# An antibody Fv against a staphylococcal Rho N-terminal domain protein

The target is a Rho termination factor N-terminal domain-containing protein from Staphylococcus.

Target sequence: MTLYKVEVQFLDGQDDNHLYKIGDIYPRVGIKPTQKRIEELSSDNNRRNVVAISKLDLNKLKLSELRELAEQRGIDDVSTRKKVDLIEALEGAK

Starting Fv: VH: EVQLVQSGAEVKKPGESLKISCKGSGYDFELWAIGWVRQMPGKGLEWMGMIDPSIDKTYYSEKFKVQVTISADKSISTAYLQWSSLKASDTAMYYCARATVLLSGEIDYWGQGTLVTVSS VL: DIVMTQTPLSLSVTPGQPASISCRSSQSLTQGDGLNVLHWYLQKPGQSPQLLIYENSKLESGVPDRFSGSGSGTDFTLKISRVEAEDVGVYYCMQSLRRPKTFGQGTKVEIK

Predicted structure:
């Protein structure tokens, strides 16, 4: 599953008005958005003319950032995994 | 030019069924919620519920949950409000209203309203 | 349900003078970094409501800048710096933070 970085603060009306803050990860754990929803959030074709999310390039994250992200998303043994293993787990994560 | 065009006024008797419509145009219908708002004669605005057509999910105010059915047909960009058995107390103006599901849930466009008169 | 309380319920204003409408919520409408999930609508006589201000302080496109919103938490204010004849109608605040969405009772604004 592709992960996205939140670029502007928004409430997700499809997820019980969950608040996403700038720098959060979209989608939050347990949410499976449609491709059309991802396209909407990734475009400026909205009331605010703003792009709400952008694709997160996991390869650009530091190891410490990958560990924090992986822990937040329920991946175990984050302190012992190497960068490539964390990226693989995050991209294949459930 | 976003437009929400509602079906025409209705005069009904208690116990009759009714389905009123709201057709959206000028935007991608699936990406926006359609809400229904009641305004009783001389009264304020009451949110009844809404549908998100992209996930086919409907949300009701508890006051209206058993009284009406909200639905949509994405293929014709149309939302519906439906009663199985009208009461005189259902006499009101009914607005459909487009709302964001991305941002703060504000209503940005309203239909022209459908006046429903239920007289015994 | 979040209860929205407007004051005053009726307002008579000389053209060119300011007007101020208060909206109070039973729960805080402020989220995150100051996101206020409170909106203002005007229903002109015989018309559908129209959006004036969203998220408390953001002016909807085409709305004159004599309208402004302020406040946070549970207390919000709509101000009209100079009331014009086209501003008559009933003003509603609405919260969309928690379902069901709820409106204030409305404030009727009249000239003179």

Numbering is sequential along each chain. Binder residues are marked VH or VL, and unmarked residues belong to the target.

The site spans the strands and loops from Gln9 to Leu19, a helix bearing Lys36, Arg37, Glu40 and Leu41, and a loop carrying Arg47 and Arg48. CDR-H3 reaches all three regions.

Every structure and binding effect here is computed, not measured. Each step is compared with the parent, the best design up to that point.

## Around the target's arginine loop

Q: Does changing VH leucine 103 to phenylalanine improve predicted binding over the parent?

A: Yes, predicted binding improves greatly, and this variant becomes the parent. In CDR-H3, the leucine rests against Arg48 and forms a main-chain hydrogen bond with Leu11. Phenylalanine keeps both interactions and also reaches Phe10, Asn46, Arg47 and Val50. Its broad ring probably fills space that leucine leaves open, offering a flat face that suits both nonpolar neighbours and arginines.

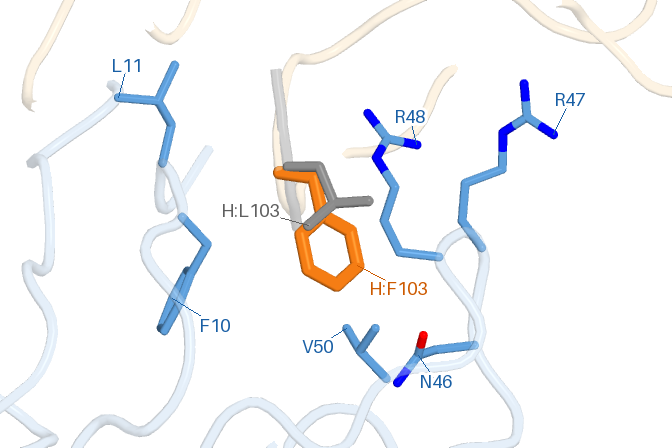
VH leucine 103 (gray) to phenylalanine (orange), with target Phe10, Leu11, Asn46, Arg47, Arg48 and Val50 in blue. Here and below, any dashes link polar atoms that lie close in one sampled model; the text counts only contacts that most of the models share.

Q: So if we change VL tyrosine 54 to glutamate, does modelled binding go down?

A: Yes, it is predicted to drop sharply. This framework tyrosine lies against Arg48, whereas glutamate forms salt bridges with Arg47 and Arg48. Elsewhere, VH Val101 loses its backbone hydrogen bond to Arg37. Both arginines already have acidic partners, so another acid may crowd like charges together while sacrificing the ring's packing.

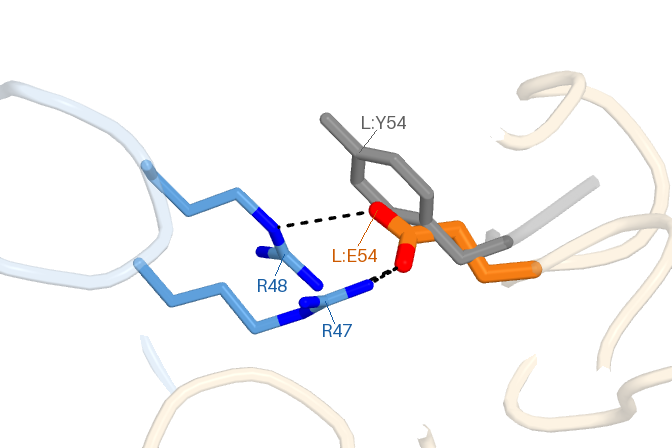
VL tyrosine 54 to glutamate, beside target Arg47 and Arg48.

Q: True or false: changing VH serine 104 to aspartate is expected to favor binding.

A: False; the prediction strongly disfavors it. This CDR-H3 serine only grazes Leu11 and Arg48. The variant cannot be placed reliably, so its contacts are unknown. One possibility is that a charge here is costly to strip of water.

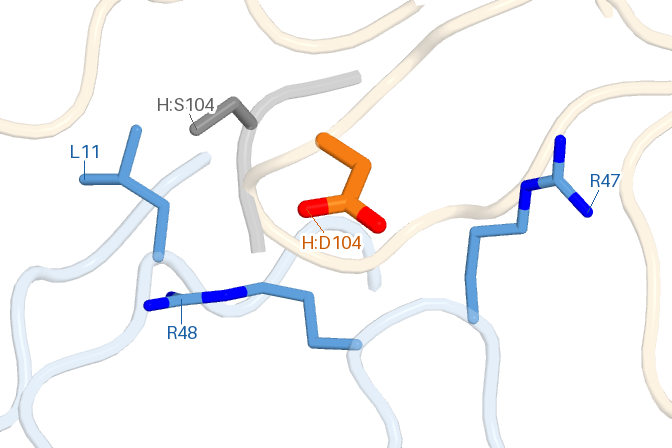
VH serine 104 to aspartate, with target Leu11, Arg47 and Arg48.

Q: Is the Fv predicted to bind more strongly after changing VH aspartate 108 to glutamate?

A: No, it is predicted to bind more weakly. Either acid at this CDR-H3 position forms a salt bridge with Arg47. Glutamate also presses against that arginine, while VH Phe103 loses touch with it. The extra methylene may disturb an arrangement that fits the shorter acid.

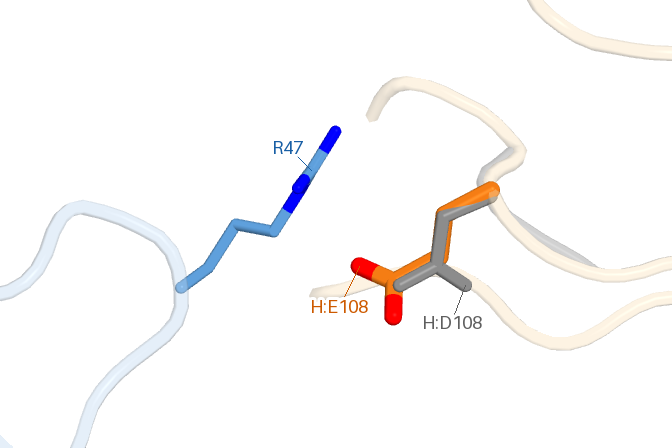
VH aspartate 108 to glutamate, beside target Arg47.

Q: Do VH aspartate 52 to glycine and VH aspartate 108 to isoleucine together improve computed binding?

A: No, computed binding declines steeply. In the parent, VH Asp52 in CDR-H2 hydrogen-bonds to Gln14, and VH Asp108 pairs with Arg47. The variant yields no trustworthy structure, but neither replacement has a side chain capable of those interactions. We cannot divide the blame between them.

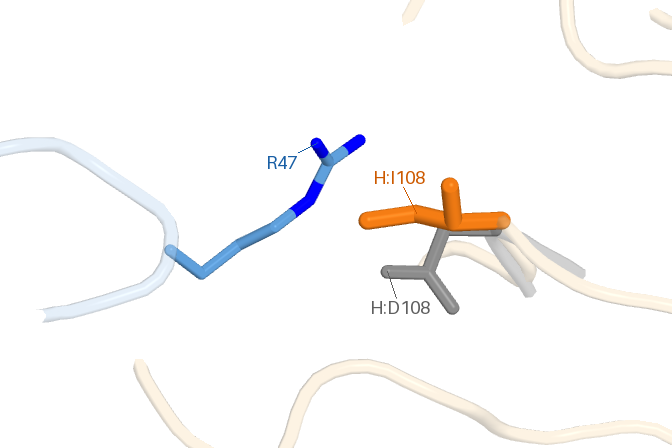
VH aspartate 108 to isoleucine, overlaid on the parent's pose near target Arg47.

## Along the target's strands

Q: If we change VH serine 104 to tryptophan, does predicted binding fall?

A: Yes, the predicted fall is large. Where serine makes little contact, tryptophan lies across Gln9, Phe10, Leu11 and Leu19. Meanwhile VL Leu35 and VL Val37 lose Leu11, and VH Phe103 loses Arg47. Taken with the aspartate result, this suggests a position suited to something small and uncharged.

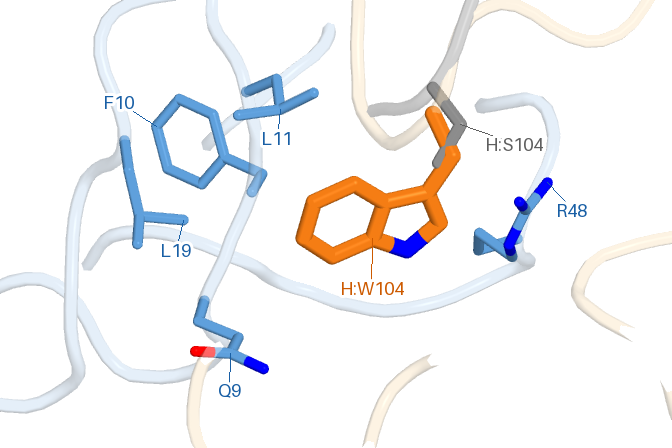
VH serine 104 to tryptophan, with target Gln9, Phe10, Leu11, Leu19 and Arg48.

Q: True or false: VL glycine 32 to methionine would favor modelled binding.

A: False; modelled binding is about the same, and the parent stays. This CDR-L1 glycine brushes Gln9 and Leu19, and methionine merely skims Lys21. A few contacts shift elsewhere, but the added side chain seems to find no surface to bury itself against.

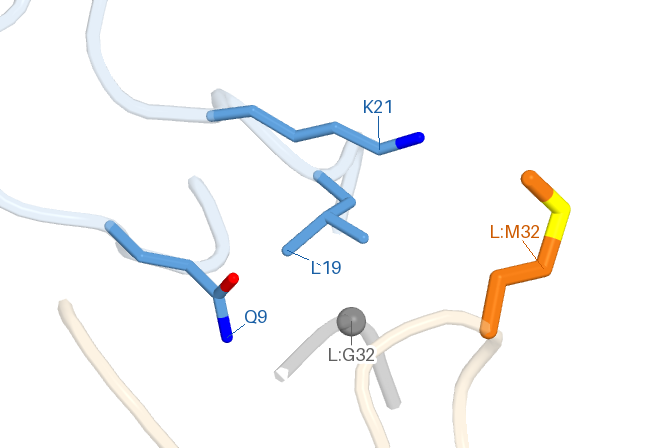
VL glycine 32 to methionine, with target Gln9, Leu19 and Lys21.

Q: Is VL leucine 97 to isoleucine predicted to strengthen binding?

A: No, the two are predicted to be comparable. This CDR-L3 residue hydrogen-bonds to Asn17 through its backbone, which either isomer can do. VH Phe103 again loses Arg47, this time without a net penalty, so that loss alone is a doubtful explanation for the earlier declines.

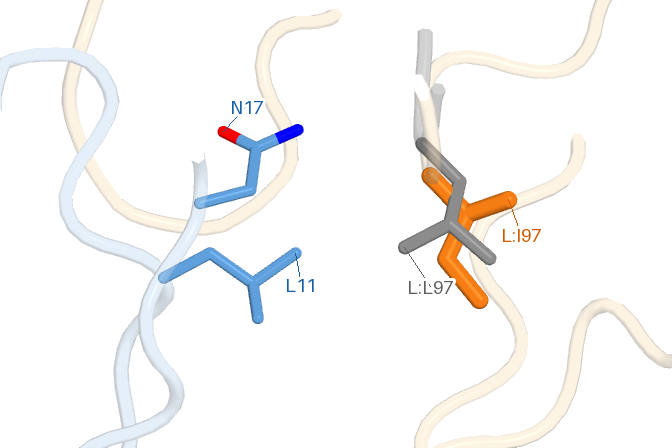
VL leucine 97 to isoleucine, with target Leu11 and Asn17.

Q: Compared with the parent, do VH serine 54 to aspartate and VH valine 101 to proline improve predicted binding?

A: Yes, predicted binding improves, and both changes carry forward. In CDR-H2, aspartate keeps serine's hydrogen bond to Gln14, adds packing and a hydrogen bond with Thr34, and forms a salt bridge with Arg37. In CDR-H3, proline retains valine's main-chain bond to Gly13 and settles against Gln14 and Arg37. Valine's backbone bond to Arg37 disappears, while VH Leu31 gains one.

The acid gives Arg37 a charged partner on the binder, and proline may stiffen the loop. Because they arrive together, neither can claim the credit alone.

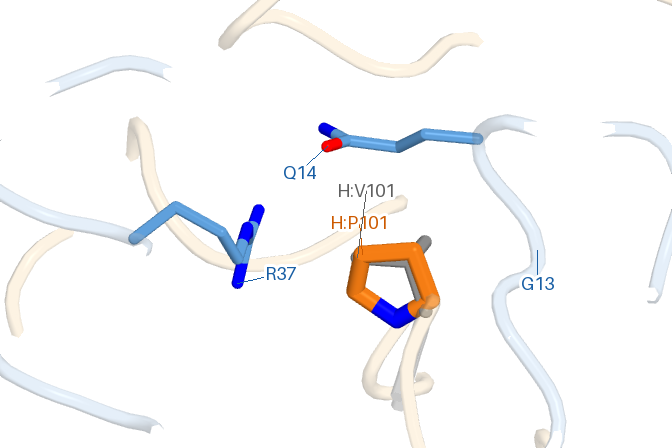
VH valine 101 to proline, with target Gly13, Gln14 and Arg37.

Q: So if we change VL aspartate 33 to asparagine, does computed binding go down?

A: No, it holds steady in the prediction, and the change is not kept. Both residues bond to Gln9 through the CDR-L1 backbone, so the side chain's charge appears to matter little.

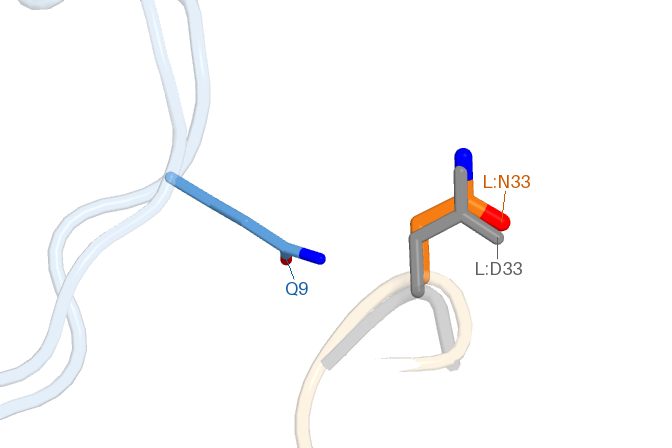
VL aspartate 33 to asparagine, beside target Gln9.

Q: True or false: VL leucine 35 to isoleucine is expected to favor binding.

A: False; expected binding is essentially unaffected, and leucine stays. This CDR-L1 side chain trades Leu11 for Gln9, and VL Val37 also loses Leu11. Those contacts seem negotiable, so their loss probably does not by itself explain the tryptophan result at VH 104.

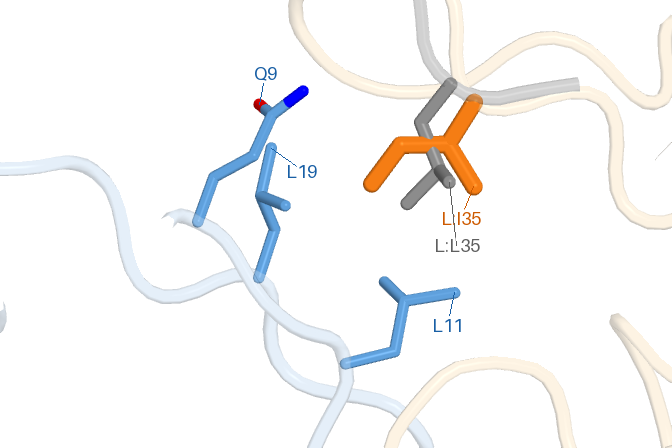
VL leucine 35 to isoleucine, with target Gln9, Leu11 and Leu19.

## The target's helix and the surrounding loops

Q: Is VH aspartate 108 to tyrosine predicted to give stronger binding?

A: No, predicted binding is far weaker. There is no dependable model of this complex, but neutral tyrosine cannot reproduce the salt bridge to Arg47. Every variant replacing this aspartate fares worse, suggesting that both its charge and its short reach matter.

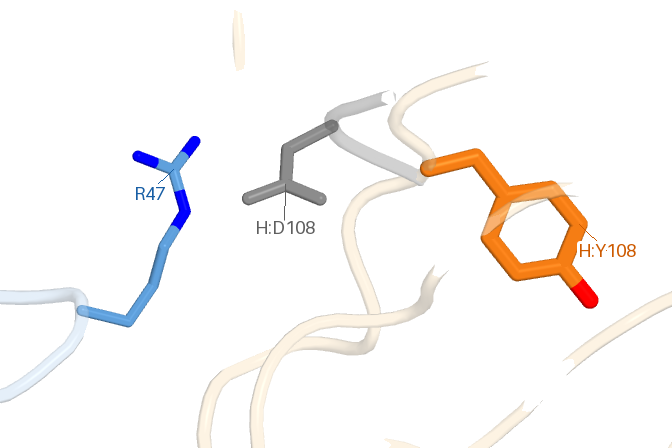
VH aspartate 108 to tyrosine, overlaid on the parent's pose near target Arg47.

Q: Does VH leucine 102 to valine improve modelled binding over the parent?

A: Yes, modelled binding improves, giving a new parent. In CDR-H3, leucine touches Arg37 and Leu41 on the helix. Valine keeps only Leu41, but neighbouring VH Phe103 now reaches Leu41 too. The smaller side chain plausibly lets the ring seat more snugly.

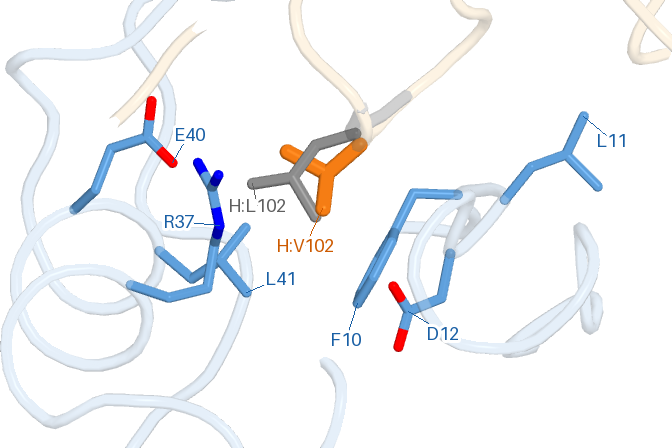
VH leucine 102 to valine, with target Phe10, Leu11, Asp12, Arg37, Glu40 and Leu41.

Q: If we change VH proline 101 to tyrosine, does predicted binding go down?

A: Yes, it is predicted to drop. Tyrosine preserves the main-chain bond to Gly13 and the contact with Gln14, and adds packing and another hydrogen bond at Gly13. However, it gives up proline's contact with Arg37. That contact, or proline's restraint on the loop, may be worth more than the additions.

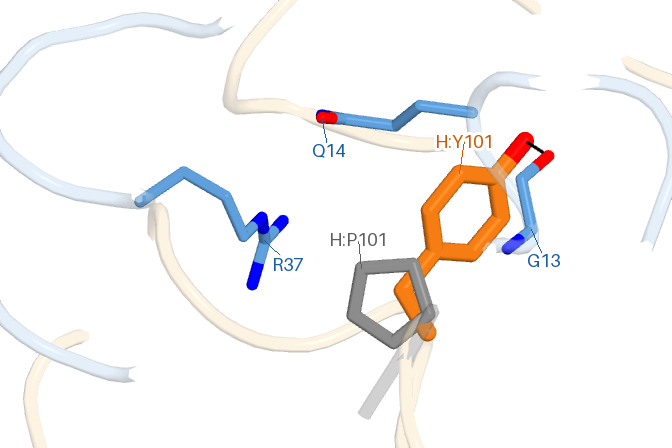
VH proline 101 to tyrosine, with target Gly13, Gln14 and Arg37.

Q: True or false: VH leucine 31 to valine would favor computed binding.

A: False; computed binding is on a par, so the parent stands. In CDR-H1, valine loses leucine's packing against Arg37 but keeps the backbone bond to it and still touches Lys36 and Glu40. The shorter side chain apparently covers enough of the helix.

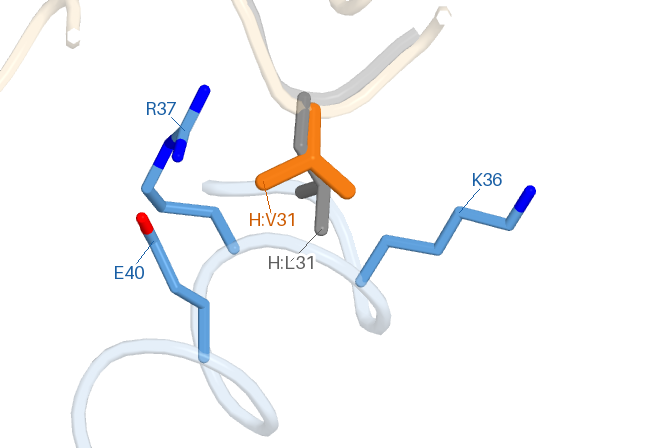
VH leucine 31 to valine, with target Lys36, Arg37 and Glu40.

Q: Is the Fv predicted to bind more strongly with VL glycine 34 changed to valine?

A: No, the prediction is comparable, and glycine stays. Either residue at this CDR-L1 position scarcely reaches Gln9, so the added nonpolar surface probably goes unused.

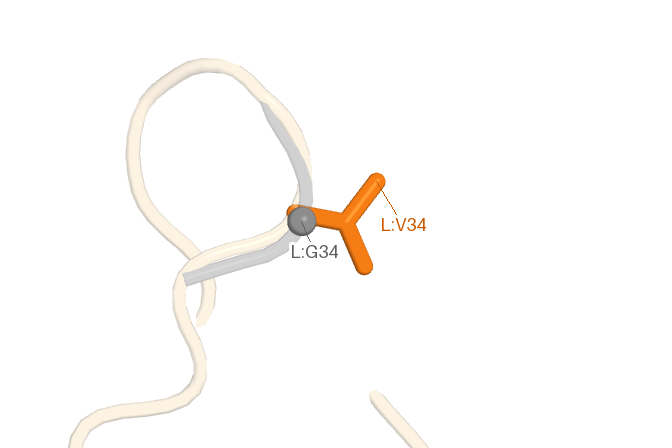
VL glycine 34 to valine, with no target residue near enough to draw.

Q: Does VH threonine 100 to glutamate improve predicted binding over the parent?

A: No, predicted binding declines greatly. Both residues lean on Arg47 from CDR-H3, yet glutamate forms no salt bridge with it. Among several gains and losses elsewhere, Arg37 loses its salt bridge with VH Asp54 and its packing with VH Leu31. A longer side chain with an unpaired charge may unsettle the fit against the helix.

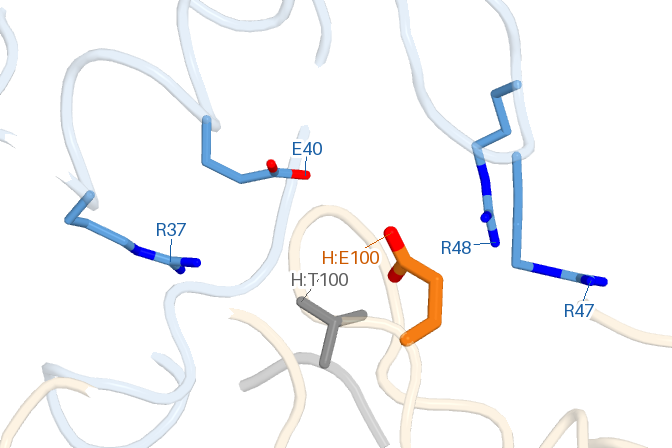
VH threonine 100 to glutamate, with target Arg37, Glu40, Arg47 and Arg48.

## The whole interface

The best design of the series combines VH serine 54 to aspartate, VH valine 101 to proline, VH leucine 102 to valine and VH leucine 103 to phenylalanine. It is predicted to bind far better than the start, and its interface is modelled with confidence.

Final Fv: VH: EVQLVQSGAEVKKPGESLKISCKGSGYDFELWAIGWVRQMPGKGLEWMGMIDPDIDKTYYSEKFKVQVTISADKSISTAYLQWSSLKASDTAMYYCARATPVFSGEIDYWGQGTLVTVSS VL: DIVMTQTPLSLSVTPGQPASISCRSSQSLTQGDGLNVLHWYLQKPGQSPQLLIYENSKLESGVPDRFSGSGSGTDFTLKISRVEAEDVGVYYCMQSLRRPKTFGQGTKVEIK

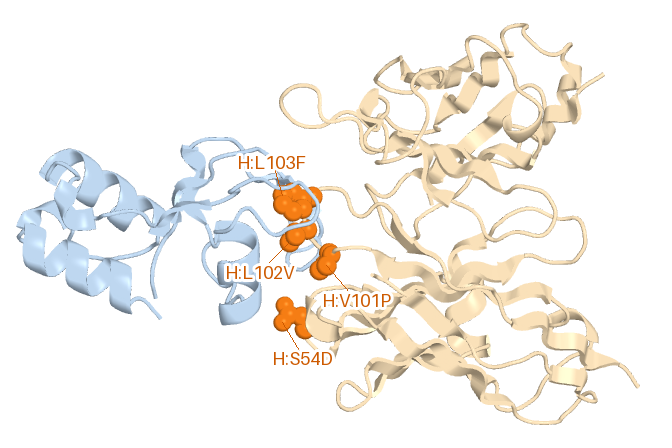
The final complex, with the target pale blue, the binder pale orange and the side chains that differ from the start as orange spheres.

What does this target want from a binder? The predictions favor a closely fitted CDR-H3, with an aromatic ring at VH 103 among Phe10, Leu41 and the arginine loop, a compact nonpolar residue at VH 102, and main-chain bonds to Leu11 and Gly13. Near Gln14 and Arg37, they favor VH Pro101 and VH Asp54 as a pair.

Around that core, acids meet the target's basic residues: VH Asp28 and VH Glu30 at Lys36, and VH Glu106, VH Asp108, VL Glu55 and VL Glu60 at the arginine loop. The predictions favor keeping the short acid at VH 108, tyrosine at VL 54, and small neutral residues at VH 100 and VH 104. They are indifferent to the changes tried at VH 31, VL 32 to 35 and VL 97.

They disfavor additional acids around Arg47 and Arg48, and bulky rings at VH 101, VH 104 or VH 108. On this surface, an added contact or salt bridge is no guarantee of better predicted binding.